# Nanobody mutations against a SnoaL-like domain-containing protein

The site on this SnoaL-like domain-containing protein posed a mixed chemical problem. Nonpolar side chains on its helices, strands and loops lay among charged and hydroxyl groups, so a binder had to cover greasy surface without leaving polar groups unpaired.

Target sequence: MSLYAKIKAAEDSRDVDAYLACLHDDFVFVRHQSGTEVTKAEWAPTVTAMMESSALEISKQRCLYENDDIMIEHQFMKFADGTSEAVLVVNHIKDGKIIRVETGATPIK

Starting nanobody: QVQLVESGGGLVQAGGSLRLSCAASGIKFGDNVPAWYRQDPGKQRALVARILHDGKTKYDDSVKGRFTISRDNAKNTVHLQMNSLKPEDTAVYYCNALFLREMYLYWGQGTQVTVSS

Co-folded model of the target and the binder:
């Protein structure tokens, strides 16, 4: 099973532990606009809250490219305030796990 | 700029009650995911209670039936009613909120709760 398939399965089933098992111990999430890095320890409660909430809807998620070093996906996100974004997600891979995530998001009118 | 400010902590005898409050600016609790966490010395912060967008609540097993989380969207506040307090409830309590648009978890500075036997 590809890393994309494992991540998507965990997200679809809202399985926080399966998702976190796909992350490298040195994982960081990079906030695109600021360059601020969020550690795995800080990201874990964030993703737990997202997976427990109905406030964020992800749709049309697809894998654009994957090899042993990188996995790129595109998706749409709809937020509780009714706004939406088209989101490009770049996942860097080390030792079969995601070690770094970078995103770009475009607001949808 | 997102700010979360906790209040309501203090010293209380076992069996007593406290009500923690968290006021926010720069983020709406009703559009996001607020929670209360606690931190024991030398340990990571642990979830105590969360209130979801749809109003559903989630509690750590150790506080179920004793603590109640609530949200007032008009005042943009979140509360933790802490009843039947025990010495093991002693900790620093943090309000936090997941800002969904930023995918970022904002934290307050914390408020000390001390329960004496």
């Amino acid at each position: 099973m590809s890393l994309y398939a494992k991540i998507k399965a965990a997200e679809d089933s809202r399985d926080v532990d399966a998702y976190l098992a796909c992350l490298h111990d040195d994982f960081v999430f990079v906030r695109h606009q600021s360059g601020t890095e969020v550690t795995k320890a800080e990201w874990a409660p964030t993703v737990t809250a997202m997976m427990e909430s109905s406030a964020l809807e992800i749709s049309k998620q697809r894998c654009l490219y994957e090899n042993d070093d990188i996995m790129i996906e595109h998706q749409f996100m709809k937020f509780a305030d009714g706004t939406s974004e088209a989101v490009l997600v770049v996942n860097h891979i080390k030792d079969g796990k995601i070690i770094r995530v970078e995103t770009g998001a475009t607001p949808i009118k | 700029q997102v700010q979360l400010v906790e209040s309501g902590g203090g010293l209380v005898q076992a069996g007593g009650s406290l009500r923690l409050s968290c006021a926010a600016s720069g983020i709406k609790f009703g559009d996001n995911v607020p929670a209360w966490y606690r931190q024991d010395p030398g340990k990571q912060r642990a979830l105590v209670a969360r209130i979801l967008h749809d109003g559903k609540t989630k509690y750590d097993d150790s506080v179920k039936g004793r603590f109640t989380i609530s949200r007032d969207n008009a005042k943009n506040t979140v509360h933790l009613q802490m009843n039947s307090l025990k010495p093991e409830d002693t900790a620093v309590y943090y309000c936090n909120a997941l800002f969904l648009r930023e995918m970022y978890l904002y934290w307050g500075q914390g408020t000390q709760v001390t329960v004496s036997s």

The starting nanobody met the target's helical surface and neighbouring strands mainly through CDR3, while CDR2 lay against target A49, E52, A55 and A80. Numbering is sequential along each chain rather than by an antibody scheme, and residues belong to the binder unless labelled as the target's. All structures and binding changes were predicted computationally, and none was confirmed by measurement.

## 1. L52->F and L100->V

L52 in CDR2 rested against target E52, and L100 in CDR3 against target A55. Together, L52->F and L100->V left the nanobody a stronger predicted binder, and it became the running best.

F52 added target S53, V100 reached target M50, A55, L56 and F79, and D31 met target D81. The shorter, branched valine may have fitted this nonpolar patch better, though either mutation could have supplied the gain.

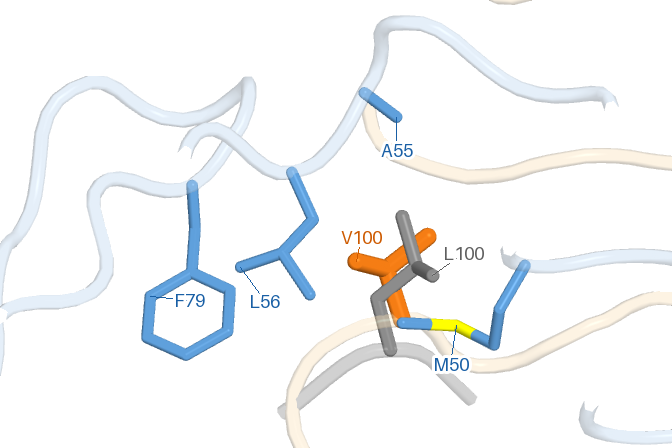
L100->V beside target M50, A55, L56 and F79, with the old side chain gray, the new one orange and target residues blue. In every panel, a dashed line is a polar contact in that particular model; only those that persist from model to model count as bonds in the text.

## 2. D54->G

D54 in CDR2 only grazed target S54. With D54->G, the nanobody was predicted to bind far worse, and the mutation was dropped.

No reliable bound arrangement emerged. So faint a contact hardly explained the loss, but glycine may have loosened the CDR2 turn.

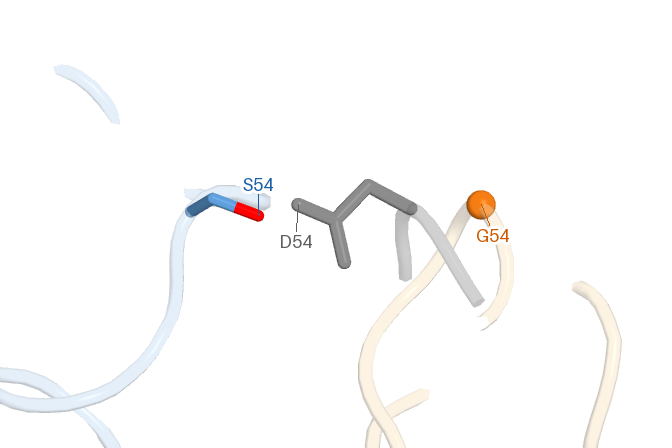
D54->G near target S54.

## 3. K56->R and L105->M

K56 in CDR2 had no lasting target contact, while L105 in CDR3 lay against target P45 and T46. In the K56->R, L105->M mutant, the modelled interaction was strongly favoured, and both mutations were carried forward.

R56 hydrogen-bonded to the backbone of target E52, and M105 kept leucine's partners. D54 gained a hydrogen bond to target S54, while R50 lost its salt bridge to target E52. Arginine's longer reach plausibly helped, but its share was not isolated.

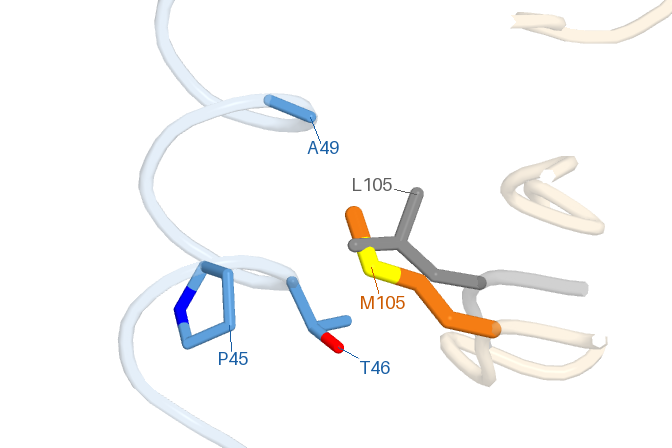
L105->M beside target P45, T46 and A49.

## 4. D31->L and V100->F

D31 in CDR1 touched target D81, and V100 sat against target M50, A55 and F79. Relative to the running best, D31->L with V100->F was predicted to disfavour complex formation, and the pair was discarded.

L31 still touched target D81. F100 kept target M50 and A55 but exchanged F79 for S53, suggesting that the ring was too bulky for valine's place.

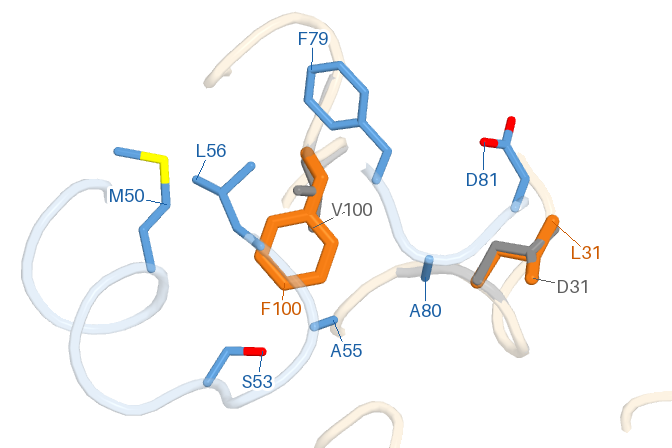
V100->F and D31->L with target M50, S53, A55, F79 and D81.

## 5. G30->S, D31->L and V33->I

In CDR1, G30 made no stable contact, D31 touched target D81, and V33 brushed target S53. G30->S, D31->L and V33->I gave a stronger predicted binder, which became the running best.

L31 covered target A80 and D81, I33 lightly touched target A49 and S53, and S30 stayed clear. Removing a carboxylate beside target D81 may have eased repulsion, although the three mutations could not be separated.

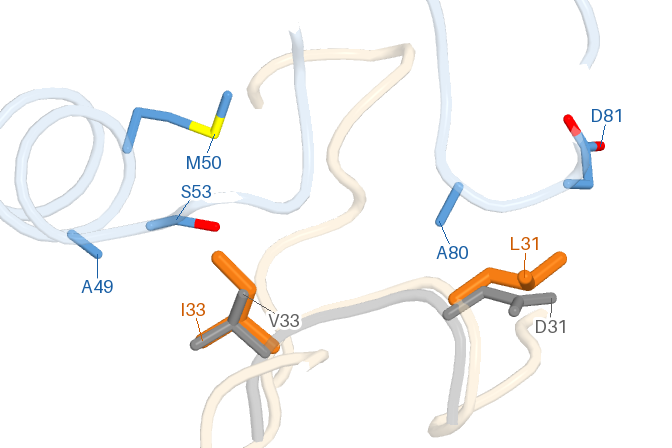
D31->L and V33->I with target A49, S53, A80 and D81.

## 6. L31->V and L98->A

L31 lay against target A80 and D81, and L98 in CDR3 against the target's helical A49 and M50. When L31->V and L98->A were made, predicted binding worsened, so neither was kept.

V31 retained both partners, but A98 merely grazed target A49. I33 settled against that alanine, and K58 lost its close packing with target E52. Uncovering target M50 was a plausible cost.

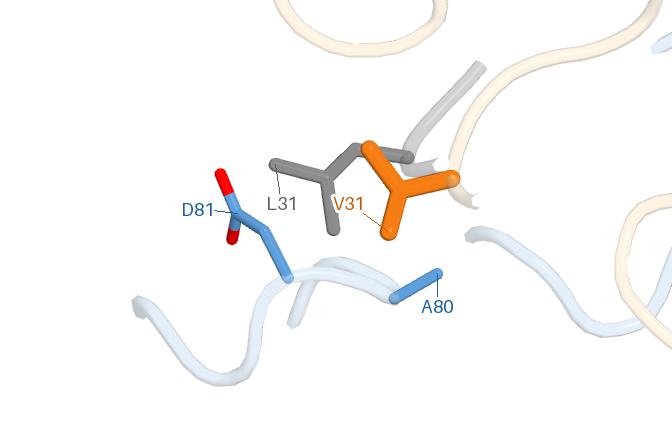
L31->V beside target A80 and D81.

## 7. D54->Y and R101->T

D54 hydrogen-bonded to target S54. R101 in CDR3 lay against target F79, formed salt bridges with target D81 and E85, and hydrogen-bonded to target T83. In the D54->Y, R101->T mutant, the computed interaction was strongly disfavoured, and the running best stood.

Y54 only skimmed target S54, and T101 kept just target F79. L31 also lost target A80, and Y106 its hydrogen bond to target R31. Short, neutral threonine could not replace arginine's polar network, which probably compounded the loss at position 54.

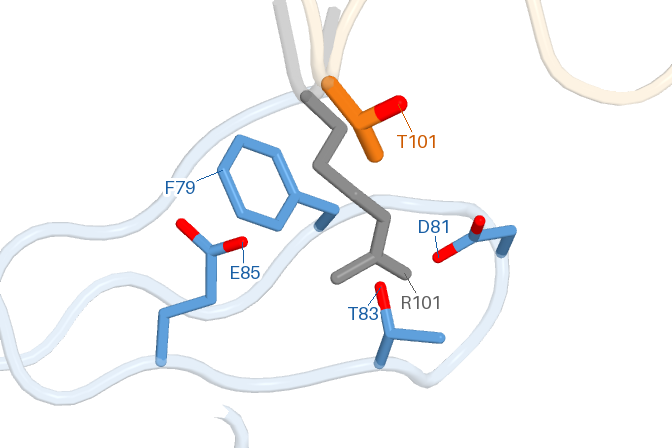
R101->T beside target F79, D81, T83 and E85.

## 8. L31->Y

L31 covered target A80 and D81. Relative to the running best, L31->Y seemed in the model to leave complex formation about unaffected, and leucine stayed.

Y31 touched the same residues. This loop surface apparently had room for a ring but offered it nothing extra.

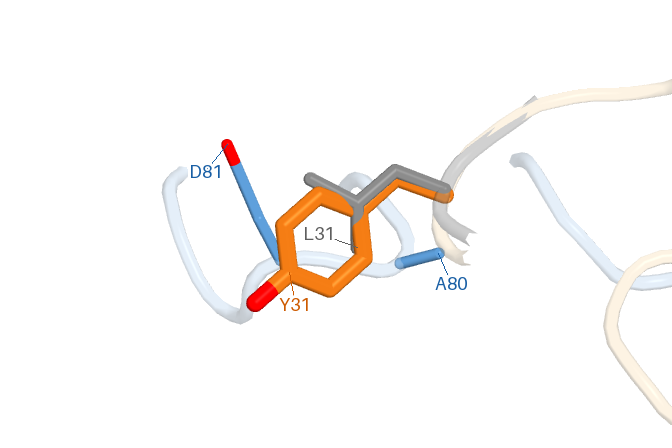
L31->Y beside target A80 and D81.

## 9. R50->Y, L98->Y and Y104->Q

R50 in CDR2 touched target A49, L98 touched target A49 and M50, and Y104 in CDR3 lay against the target's strand residues R31 and V38. R50->Y, L98->Y and Y104->Q left a far weaker predicted binder and were discarded.

The mutant could not be placed on the target with confidence. Crowding by two new rings and loss of another were possible causes, but no contacts were available to test this.

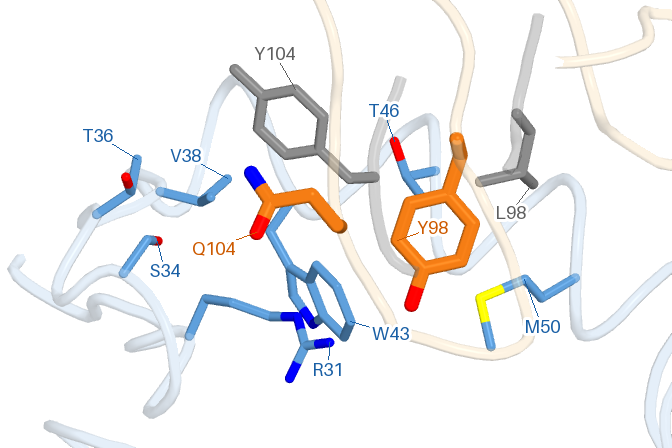
L98->Y and Y104->Q with target R31, V38, W43, T46 and M50.

## 10. R50->Q and Y106->W

R50 rested on target A49, and Y106 in CDR3 hydrogen-bonded to target R31. With R50->Q and Y106->W, the nanobody was expected to bind far worse, and neither was retained.

Q50 only brushed target A49 and E52, and W106 found no stable partner. I33 and F52 closed on target A49, while Y104 lost target V38. Losing the tyrosine hydroxyl and shortening residue 50 may both have contributed.

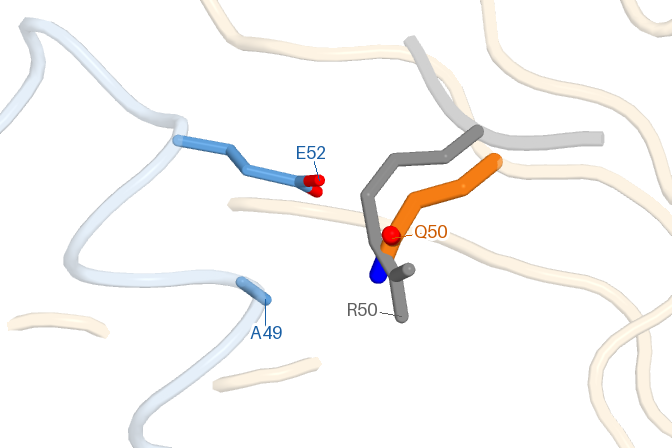
R50->Q beside target A49 and E52.

## 11. R56->K and L98->Y

R56 bonded to the backbone of target E52, and L98 contacted target A49 and M50. Under R56->K and L98->Y, the predicted interaction was disfavoured, leaving the running best unchanged.

K56 made no lasting contact, so positive charge alone seemed insufficient there. Y98 added target T46, but R50 lost target A49 and V100 lost target M50, as though the ring had displaced its neighbours.

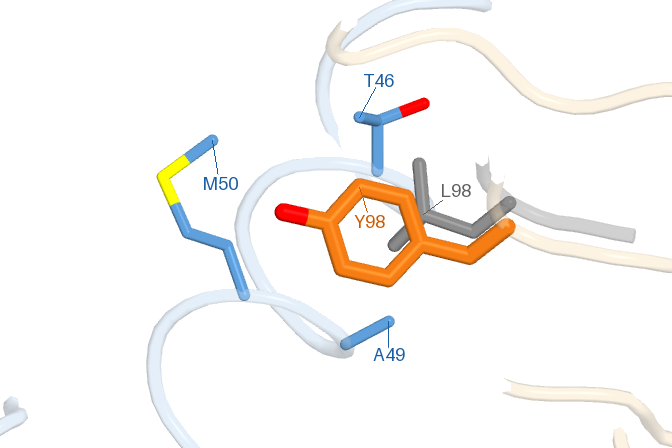
L98->Y beside target T46, A49 and M50.

## 12. I33->T and F52->W

I33 lightly touched target A49 and S53, and F52 lay against target E52 and S53. Compared with the running best, I33->T with F52->W appeared in the model to disfavour the complex, and both were dropped.

T33 lost contact. W52 kept phenylalanine's partners and hydrogen-bonded to the backbone of target A49, but K58 no longer lay snugly against target E52, nor V100 against target F79. The lost packing probably outweighed the new bond.

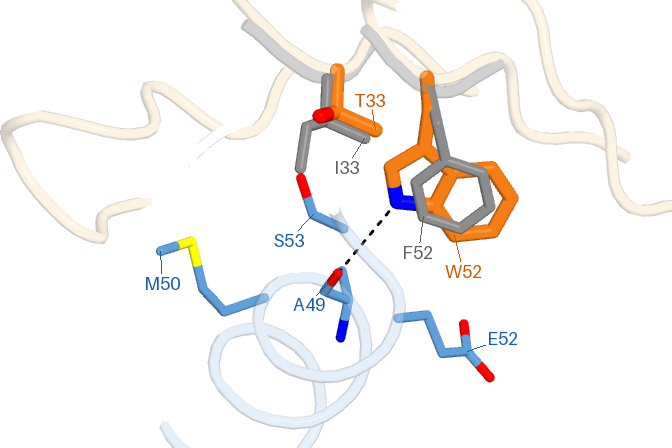
F52->W and I33->T with target A49, M50, E52 and S53.

## 13. K58->R

K58 in CDR2 lay against target E52 and formed a salt bridge with it. K58->R left a roughly equally good predicted binder, and lysine was retained.

R58 preserved both interactions, suggesting that either long cation could serve this glutamate.

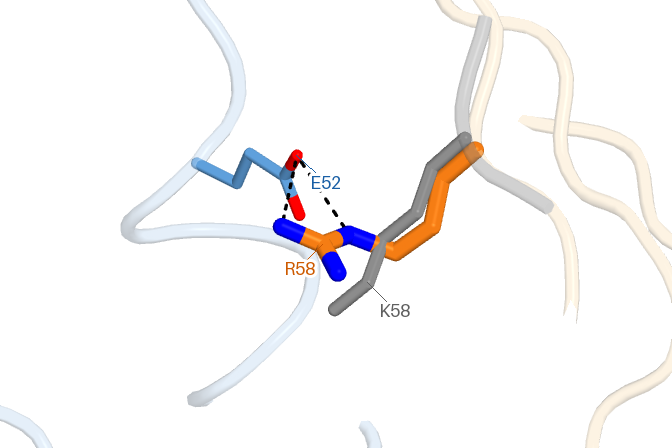
K58->R beside target E52.

## 14. F52->E and L98->N

F52 covered target E52 and S53, and L98 covered target A49 and M50. Once F52->E and L98->N were made, modelled binding was far worse, and the mutant was set aside.

The binder's E52 hydrogen-bonded to target S53, and N98 to the backbone of target T46 while keeping leucine's partners. I33 drew closer and R50 regained its salt bridge, but K58 and V100 lost some packing. Burying polar groups and placing an acid near target E52 likely cost more than the new bonds returned.

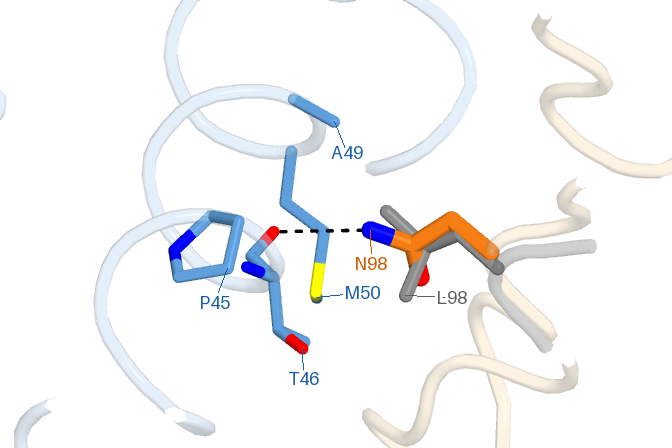
L98->N beside target P45, T46, A49 and M50.

## 15. R50->W, V100->Y and E102->V

R50 touched target A49, V100 touched target M50, A55 and F79, and E102 in CDR3 formed a salt bridge with target R31. In the R50->W, V100->Y, E102->V mutant, the predicted interaction was strongly disfavoured, and nothing was carried forward.

No trustworthy complex was obtained. Added bulk and the missing acid were both plausible causes.

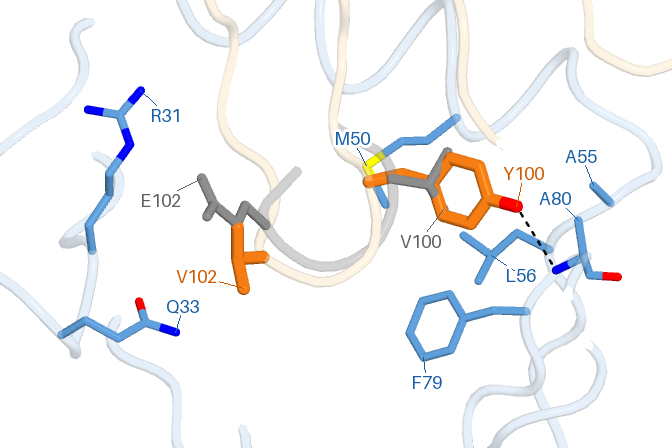
V100->Y and E102->V with target R31, M50, A55, L56 and F79.

## 16. L31->G, D54->N and V100->I

L31 contacted target A80 and D81, D54 bonded to target S54, and V100 contacted target M50, A55 and F79. Relative to the running best, L31->G, D54->N and V100->I were computed to disfavour complex formation and were not kept.

G31 and N54 had no persistent contacts, and I100 lost target F79. Several small losses may have added up.

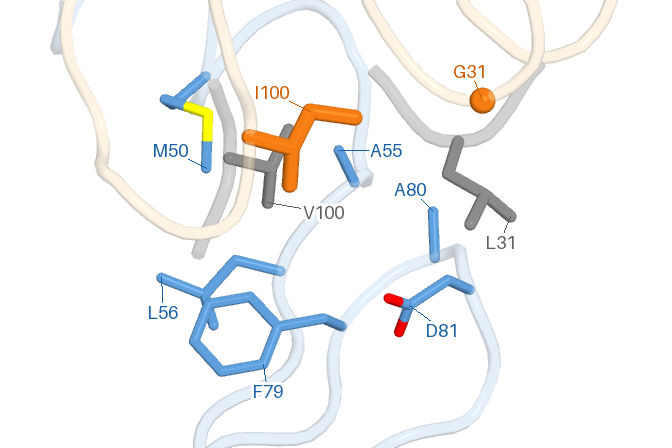
V100->I and L31->G with target M50, A55, F79, A80 and D81.

## 17. Y104->N

Y104 lay across target R31 and V38. Y104->N left a weaker predicted binder, so tyrosine stayed.

N104 touched and hydrogen-bonded to target R31 but did not reach target V38, and both E102 and Y106 lost their bonds to target R31. The ring probably covered the strand surface while holding that arginine in place for its other partners.

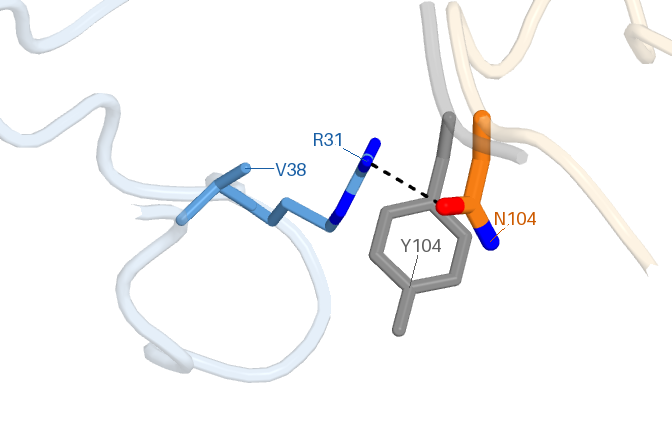
Y104->N beside target R31 and V38.

## 18. P34->G

P34 in CDR1 had no stable contact with the target. With P34->G, the nanobody was predicted to bind better, and this mutant became the running best.

G34 made no contact either, but I33 settled against target A49 as L98 left it. The contacts did not clearly explain the gain, although a freer backbone may have let CDR1 adjust.

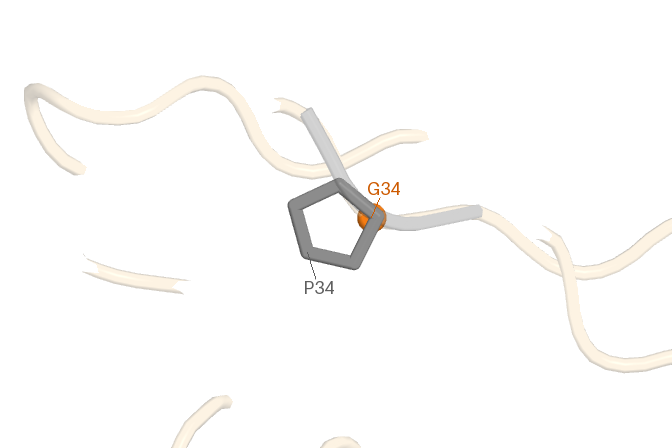
P34->G, with no target residue close enough to be drawn.

## The best design and the target's preferences

The best design carried G30->S, D31->L, V33->I, P34->G, L52->F, K56->R, L100->V and L105->M. It was predicted to bind far better than the starting nanobody, with a confidently modelled interface.

Final nanobody: QVQLVESGGGLVQAGGSLRLSCAASGIKFSLNIGAWYRQDPGKQRALVARIFHDGRTKYDDSVKGRFTISRDNAKNTVHLQMNSLKPEDTAVYYCNALFVREMYMYWGQGTQVTVSS

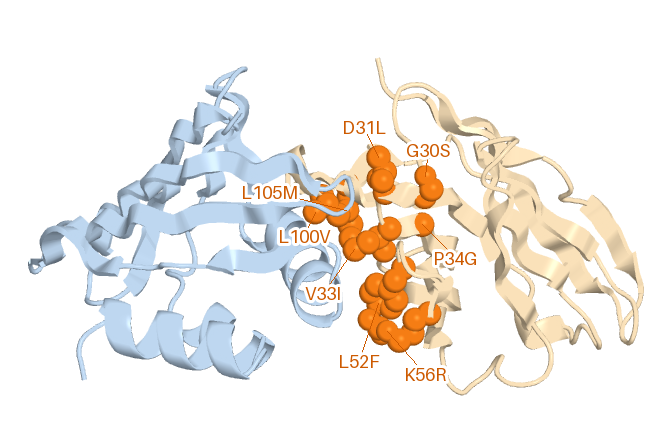
The final complex, with the target pale blue, the binder pale orange and side chains that differ from the start as orange spheres.

The predictions favoured a nonpolar centre of moderate size: L98 against target T46 and M50, V100 against target M50, A55 and F79, and F52 over target E52 and S53. M103 and M105 covered more of the target's helical surface, and H53 met its loops. M103 and H53 were never varied, and many preferences rested on combined mutations.

Around that centre, the models favoured matched polar partners: R101 for target D81, T83 and E85, and E102, Y104 and Y106 around target R31. They also favoured D54 at target S54, R56 at the backbone of target E52, and lysine or arginine at 58 for its carboxylate. In CDR1, leucine or tyrosine suited position 31, I33 supplied packing, and glycine was preferred to proline at 34.

The changes to avoid, by these predictions, were larger side chains at 100, replacement of R50, D54 or L98, and loss of the ring at 104. New hydrogen bonds did not compensate when they came at the expense of packing or an existing polar network.